Binder mutants against the RNA polymerase sigma-24 subunit

The target is a bacterial RNA polymerase sigma-24 subunit of the ECF subfamily.

Target sequence: MSALFEKTRASTYDEDLALVERFLSGDQTAFEALYAKYYDKVFSIACGILVDHDEAADAVQEVFTLVYRHLGRFDRRSRFSTWLFRVAVNRSIQEARRHRHRWRNVELDETTAGAAPEEADTSDPKVQATLLRMVPADRALLVLFYWEELSLQEIADSLGCNVNAAKTRLYRARERFRMLYEGEA

Starting binder sequence: MKFKSFEEFVKYLKEEYGVDMEKMTAEEFVEFLLSPKTSKWSKKIRRLGAFYYALINGSDDVPRKLR

In silico complex, binder last:
Amino acid sequence: MSALFEKTRASTYDEDLALVERFLSGDQTAFEALYAKYYDKVFSIACGILVDHDEAADAVQEVFTLVYRHLGRFDRRSRFSTWLFRVAVNRSIQEARRHRHRWRNVELDETTAGAAPEEADTSDPKVQATLLRMVPADRALLVLFYWEELSLQEIADSLGCNVNAAKTRLYRARERFRMLYEGEA
Amino acid sequence: MKFKSFEEFVKYLKEEYGVDMEKMTAEEFVEFLLSPKTSKWSKKIRRLGAFYYALINGSDDVPRKLR
């Protein structure tokens, strides 16, 4: 009874909001707690979109810098994780777009693209290579839905669109993936 | 457990489990993914399976039902 009550109470208690309020009141250790809580998830999102671990680490640092600076603008009626994931997704897509101009010039070797050896999460090197050939926004949709297991609502919130638009975009991204994956069709 | 390609995964499912993703509904494939037959599969392989099902059938229903 007590453990169930505490678990139910914890699920309605917004731990993140409490940490945000502590930080805005001048308690720097509250931000360190948010950073520690979310670092792995933000890094996983960045890695899925950027693939390169060093670039993902840089993106993560930028994300938390932006969060630190702009936490006062966070709308407390929404979840902190929703806002954080939006920042992470947008920053990762922006960085991937910068690299996309470079990646177009590296279409020569399928093993190089598929050899992003530490993505590990796909278990299929051809899938990873194909994701690298996609427009970053499409790659993000597939990674967020299938590997990061975000709901369509969370993805819609991260992209600033409604759920039906997110569903349509996901379908189109999947079709574009299929065409690239098959290579010739 | 690793697969080098979509074709290898499809072949594995047919040979080891008698499963043909093209002939299954999303509900049937979810039941397979959660069944004792796949109890040793990692989450990553289940995610890959859900993705491959979506590619074949044009449906995102499998990942939604796994949640």

All structures and binding effects described here are computed, not measured.

What happens when the starting binder receives S5M, F51S and R67Q? Predicted affinity decreases. Neither the start nor this mutant can be placed reliably on the target, so contacts cannot explain the result. F51S strips a large aromatic group from the binder's third helix, a plausible cost, but its effect cannot be separated from the two loop changes. The start remains the working design.

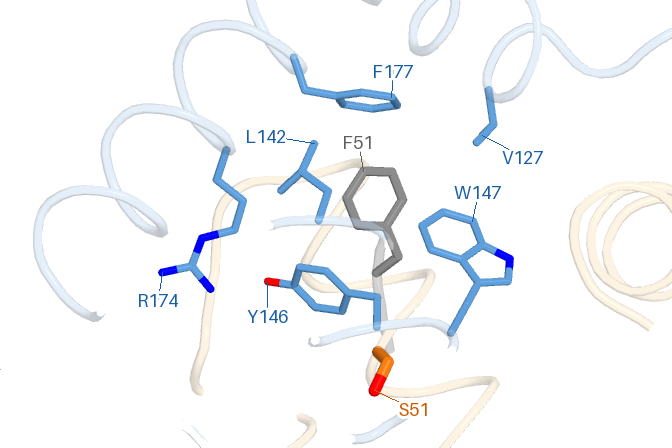
F51S is shown near target V127, Y146, W147 and F177, with the old side chain gray, the new one orange and target residues blue. Throughout, dashed lines are the polar contacts of just the one model drawn; the text follows the consensus of the predictions, so the two can differ.

How does the binder fare with L55W and D60L? The pair is expected to reduce affinity and is dropped. One change enlarges a hydrophobic side chain in the third helix, and the other removes a negative charge from the fourth. The binding geometry is still uncertain, leaving the cause open.

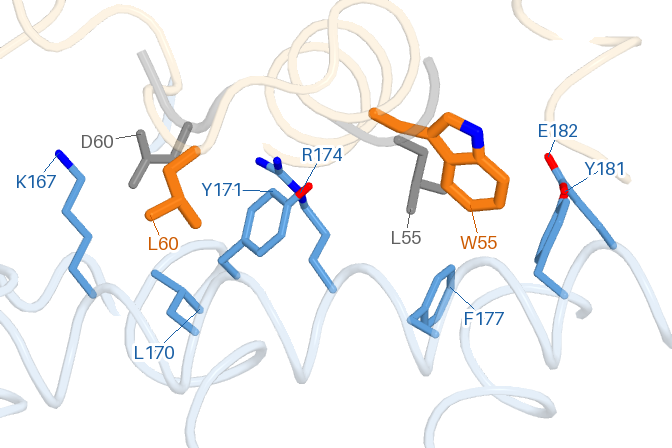
L55W and D60L are shown with target L170, R174, F177 and Y181.

What about I45A, D60E and P63K? This mutant is predicted to be damaging too. It trims an isoleucine in the third helix, and in the fourth it lengthens an acid and replaces proline with a positive charge. No dependable model of the complex shows which change matters, and none is kept.

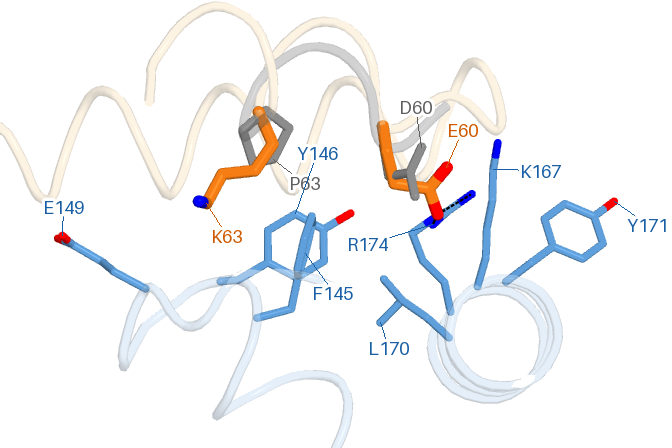
D60E and P63K appear beside target F145, Y146, L170 and R174.

What follows from combining S5K with Y52N? Predicted affinity decreases, and the working design stays as it is. Exchanging tyrosine for a small amide may sacrifice useful packing surface, but with the binder's placement unresolved, that is only a chemical guess.

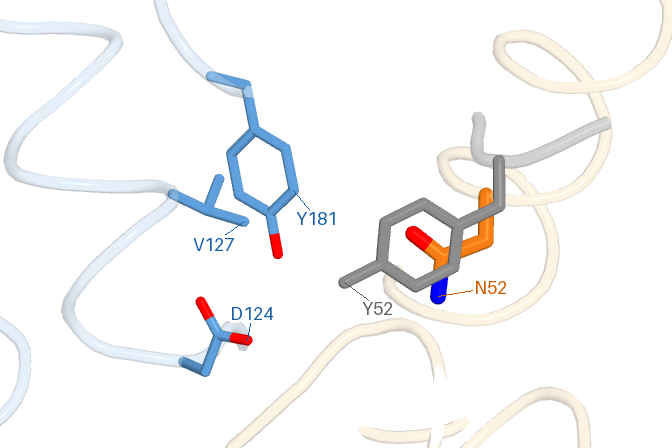
Y52N is shown with target D124, V127 and Y181.

How do F3Y and R64E affect the binder? They are expected to enhance affinity, and this mutant becomes the working design. The binder now takes a well-defined position, with its E64 resting against target F145 and its Y3 just grazing target S123. Reversing the charge at position 64 may help settle the fourth helix against the target, although neither change is tested alone.

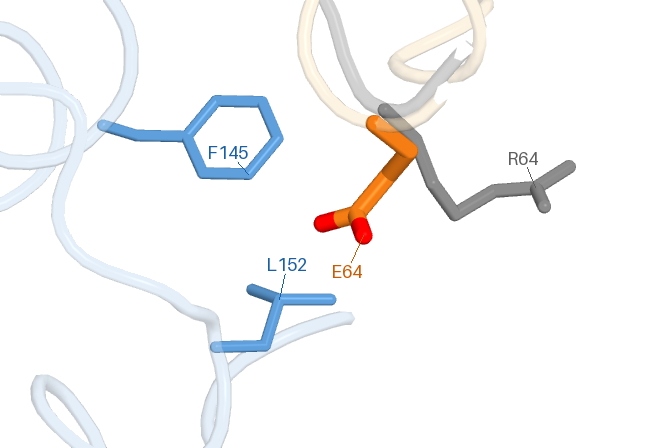
R64E is shown beside target F145 and L152.

What if this design takes on Y3Q, I45F and D60E? The combination is predicted to be damaging and is set aside. Beforehand, binder D60 lies against target F145 and L170, while Y3 makes only a glancing contact and I45 no consistent one. Afterwards, the whole placement is uncertain. Both mutants containing D60E fare worse, hinting that the shorter acid fits better, though each carries other changes.

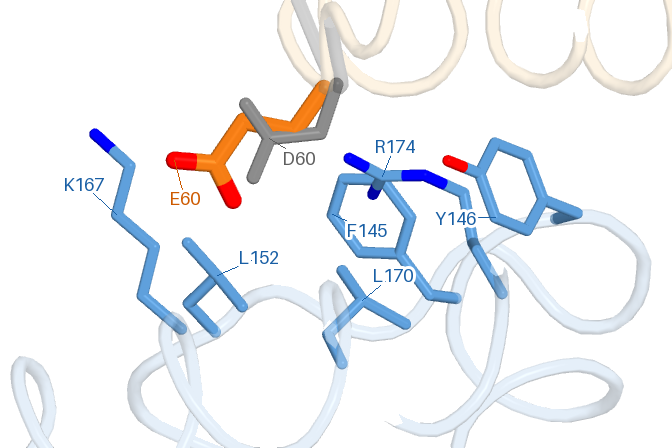
D60E is overlaid on the earlier design's pose, near target F145, Y146, L170 and R174.

Where do R47L, E64K and R67S lead? Predicted affinity decreases sharply, so none is retained. In the working design, binder R47 forms a salt bridge with target E149 and a hydrogen bond to the W147 backbone. Binder E64 touches target F145, and binder R67 hydrogen-bonds to the target backbone at F145, E149 and L150. The mutant has no reliable placement, perhaps because leucine's side chain cannot form hydrogen bonds, serine lacks arginine's reach, and position 64 is positive again.

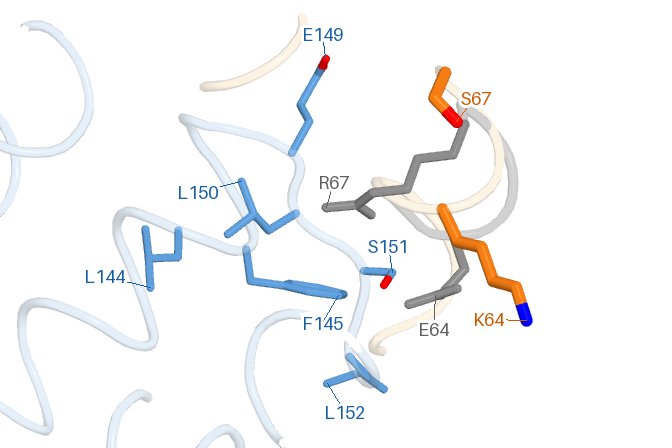
R67S and E64K are overlaid on the earlier design's pose, near target F145, E149 and L150.

What is the effect of S5D, F6K and R47N? Predicted affinity increases greatly, and all three enter the working design. Binder N47 gives up arginine's salt bridge but hydrogen-bonds to target E149 and the Y146 backbone, fitting against Y146 and W147. Binder K6 keeps the packing and backbone hydrogen bond to target Y181, loses the bond to D124 and adds a salt bridge with E182. Binder D5, like serine, only brushes target D124 and Y181, while binder L55 gains contact with target R178. A compact amide may suit the mixed aromatic and acidic patch facing position 47, but the credit belongs to the set.

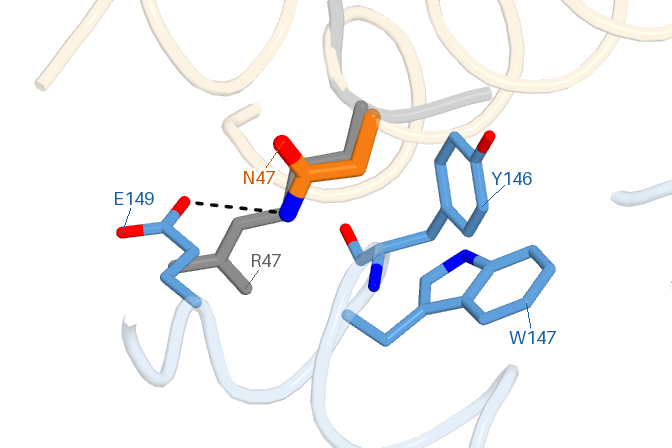
R47N is shown with target Y146, W147 and E149.

How does a mutant with Y3F and P63V compare? It is predicted to be advantageous and becomes the working design. Where tyrosine only skimmed target T122 and S123, binder F3 makes a backbone-to-backbone hydrogen bond with S123. Binder V63 covers target F145 and Y146, as proline did. Binder K2, D5 and F51 gain contacts with target S123, K126 and V127, respectively. In exchange, binder N47 and F51 lose their packing against target Y146 and L142, respectively, and binder A54 loses a backbone hydrogen bond to target R174. A better-seated N-terminal loop may explain the gain, though valine could also help by reshaping the fourth helix.

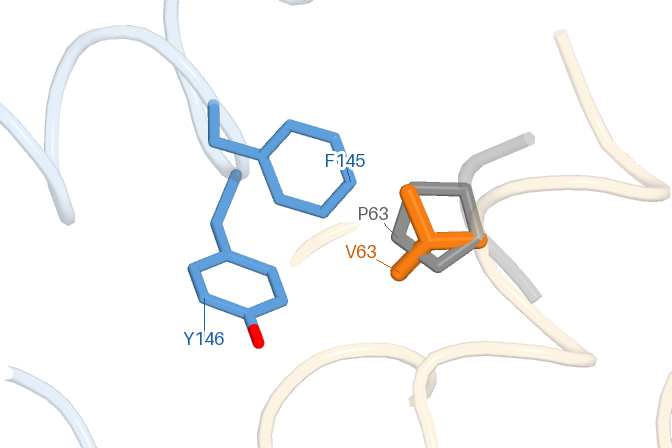
P63V is shown against target F145 and Y146.

What do D5L and K43D do? They are expected to reduce affinity substantially and are discarded. Binder K43 forms a salt bridge with target E149, whereas D43 has no lasting contact and may be repelled by that acid. Binder L5 still touches target K126 but no longer complements its charge. The binder also loses its K2 and F3 contacts with target S123 and its L48 contact with D124. Renewed bonds from binder K6 to target D124 and E182 do not compensate.

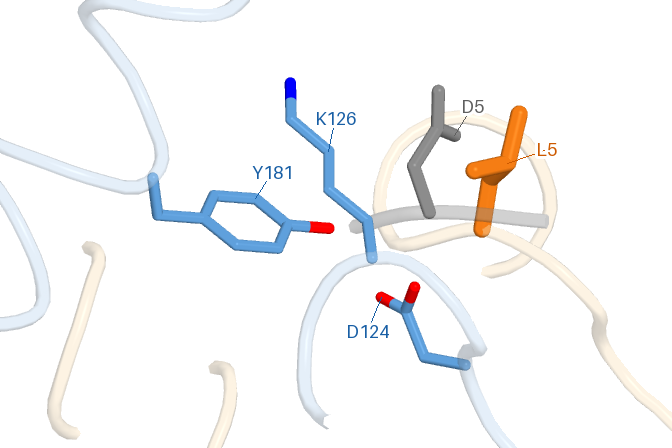
D5L is shown with target D124, K126 and Y181.

Suppose the changes are F3I and A54V: what then? Predicted affinity decreases steeply, and neither is kept. Binder I3 loses the backbone hydrogen bond to target S123, possibly because its branching near the backbone alters the loop. Binder V54 reaches target R174 as well as Y146, yet binder F51 parts from target V127 and binder Y52 loses its hydrogen bond to target Y181. The extra bulk may nudge the third helix out of place.

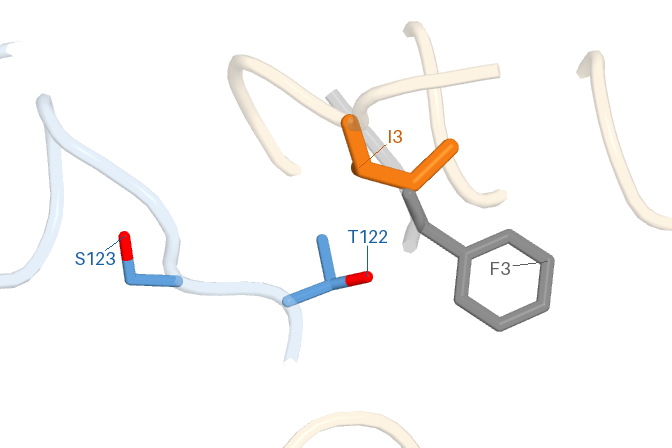
F3I is shown beside target T122 and S123.

What results from K6F, M21V and N47R? The trio is predicted to be severely damaging, leaving the working design unchanged. Binder F6 preserves the contacts with target Y181 and touches E182, while position 21 makes no regular contact either way. Binder R47 recovers its salt bridge with target E149 and its bond to the W147 backbone. Although some packing appears elsewhere, binder D5, K43 and Y52 no longer pack against target K126, E149 and V127, respectively. Arginine may compete with binder K43 for the same acid. Together with the earlier gain, this supports K6 and N47 without distinguishing between them.

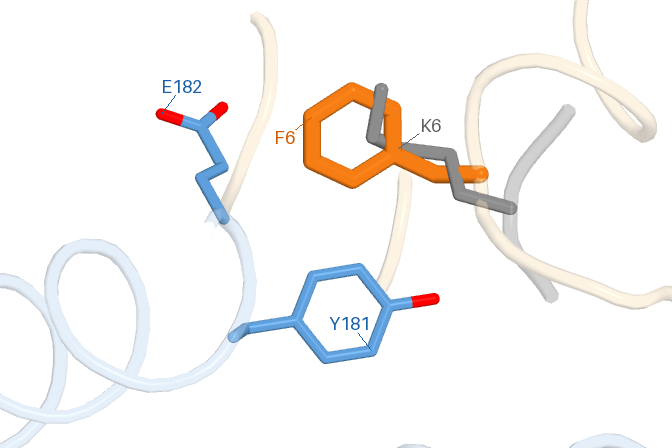
K6F is shown with target Y181 and E182.

How do K6R, K44R and A54G play out? They are expected to reduce affinity and are not adopted. Binder R6 keeps its hold on target Y181 and forms a salt bridge with E182. Binder R44, replacing a barely engaged lysine, pairs with target D124 and leans on W147. However, binder G54 largely loses alanine's contact with target Y146, and the binder's G58 backbone no longer bonds to target R174. Since both glycine and valine occur in poorer mutants, alanine may be the best size for position 54.

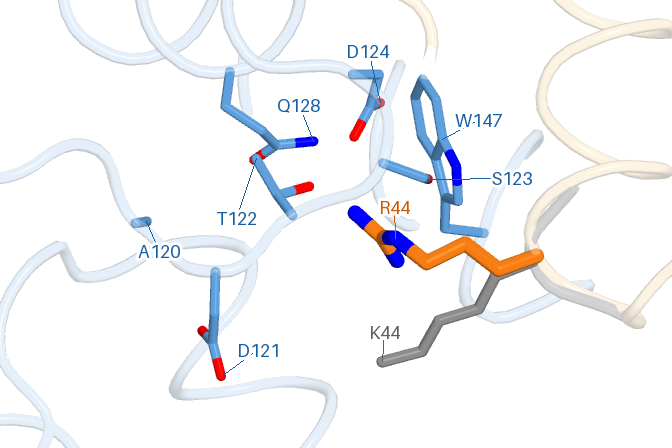
K44R is shown near target D121, D124 and W147.

What comes of K4W, I45H and N47Y? Predicted affinity decreases, so the working design stands. Binder W4 lacks the backbone hydrogen bond that K4 makes with target K126, and neighboring loop contacts with S123 and K126 vanish too. Binder H45 loses a faint contact with target S123, while binder Y47 touches target E149 without asparagine's hydrogen bond. The large rings seem to be poor substitutes for these polar links.

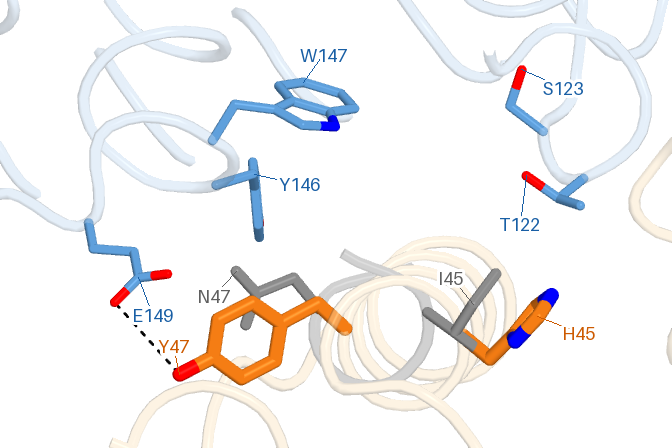
N47Y and I45H are shown with target S123, Y146, W147 and E149.

How does the binder respond to Y52N with D60Y? This pair is predicted to be highly damaging and is rejected. Binder Y52 hydrogen-bonds to target D124 and Y181 and lies against V127, but the shorter N52 scarcely reaches D124. Binder D60 forms a salt bridge with target R174 and a hydrogen bond with Y146. Tyrosine instead bonds to the target backbone at K167 and Y171 and rests on L170, Y171 and R174. These new contacts apparently cannot offset the combined loss of the charge pair and the ring at position 52.

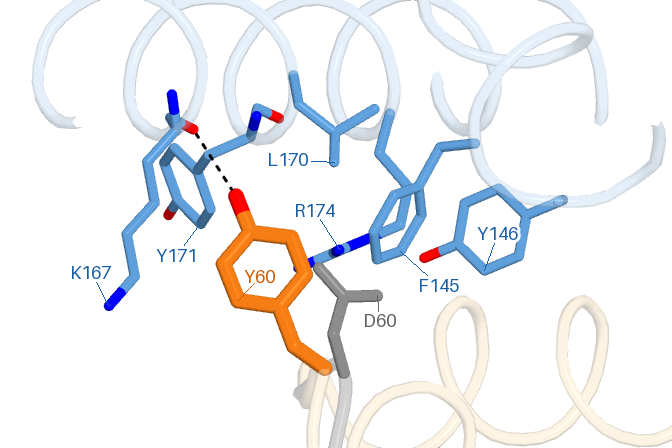
D60Y is shown among target Y146, K167, L170, Y171 and R174.

What happens with K44S, S59N and V63K? They are expected to reduce affinity markedly and are not carried forward. Binder positions 44 and 59 touch the target only lightly before and after. Binder K63 still covers target F145 and Y146 and adds a hydrogen bond to the Y146 backbone, so the contacts do not explain the drop. Partly burying a charge against aromatic rings is one possible cost.

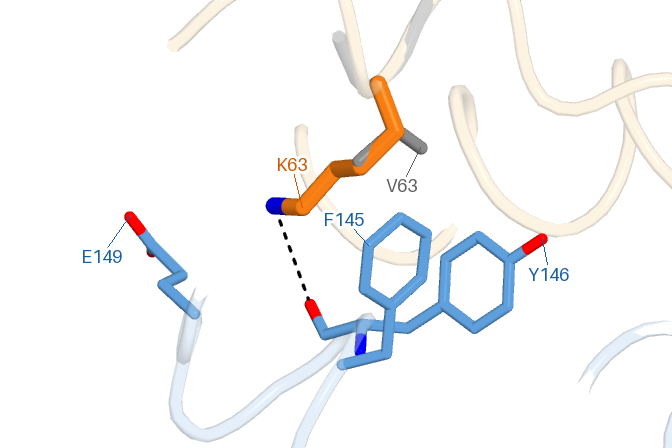
V63K is shown with target F145, Y146 and E149.

The best design overall is the one reached with Y3F and P63V. It differs from the start by S5D, F6K, R47N, P63V and R64E, with a confidently modelled interface and much higher predicted affinity.

Final binder sequence: MKFKDKEEFVKYLKEEYGVDMEKMTAEEFVEFLLSPKTSKWSKKIRNLGAFYYALINGSDDVVEKLR

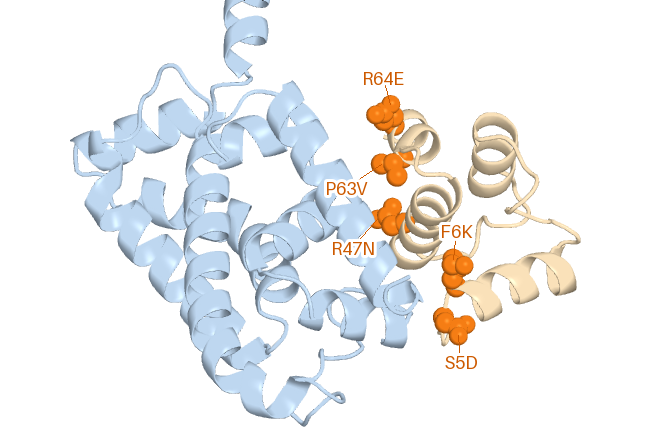
The final complex is shown with the target pale blue, the binder pale orange and side chains that differ from the start as orange spheres.

The predictions favor a binder whose third helix presents hydrophobic side chains: F51 against target V127, Y146, W147 and F177, a small A54 against Y146, and L55 against F177 and R178. Binder Y52 adds a ring with a hydroxyl that can bond to target D124 and Y181. In the fourth helix, they favor a short acid at position 60 for target R174 and Y146, and a compact nonpolar residue at 63 for F145 and Y146. Binder K43 and N47 supply a positive charge and a small amide for target E149. The binder's N-terminal segment, with F3, K4, D5 and K6, provides backbone hydrogen bonds to target S123, K126 and Y181.

The same predictions argue against shrinking binder positions 51 or 52, resizing 54, replacing D60, putting an acid at 43 or a lysine at 63, or disturbing the N-terminal backbone pairing. Extra salt bridges do not guarantee a predicted gain. Because every mutant combines changes, each of these preferences remains an inference.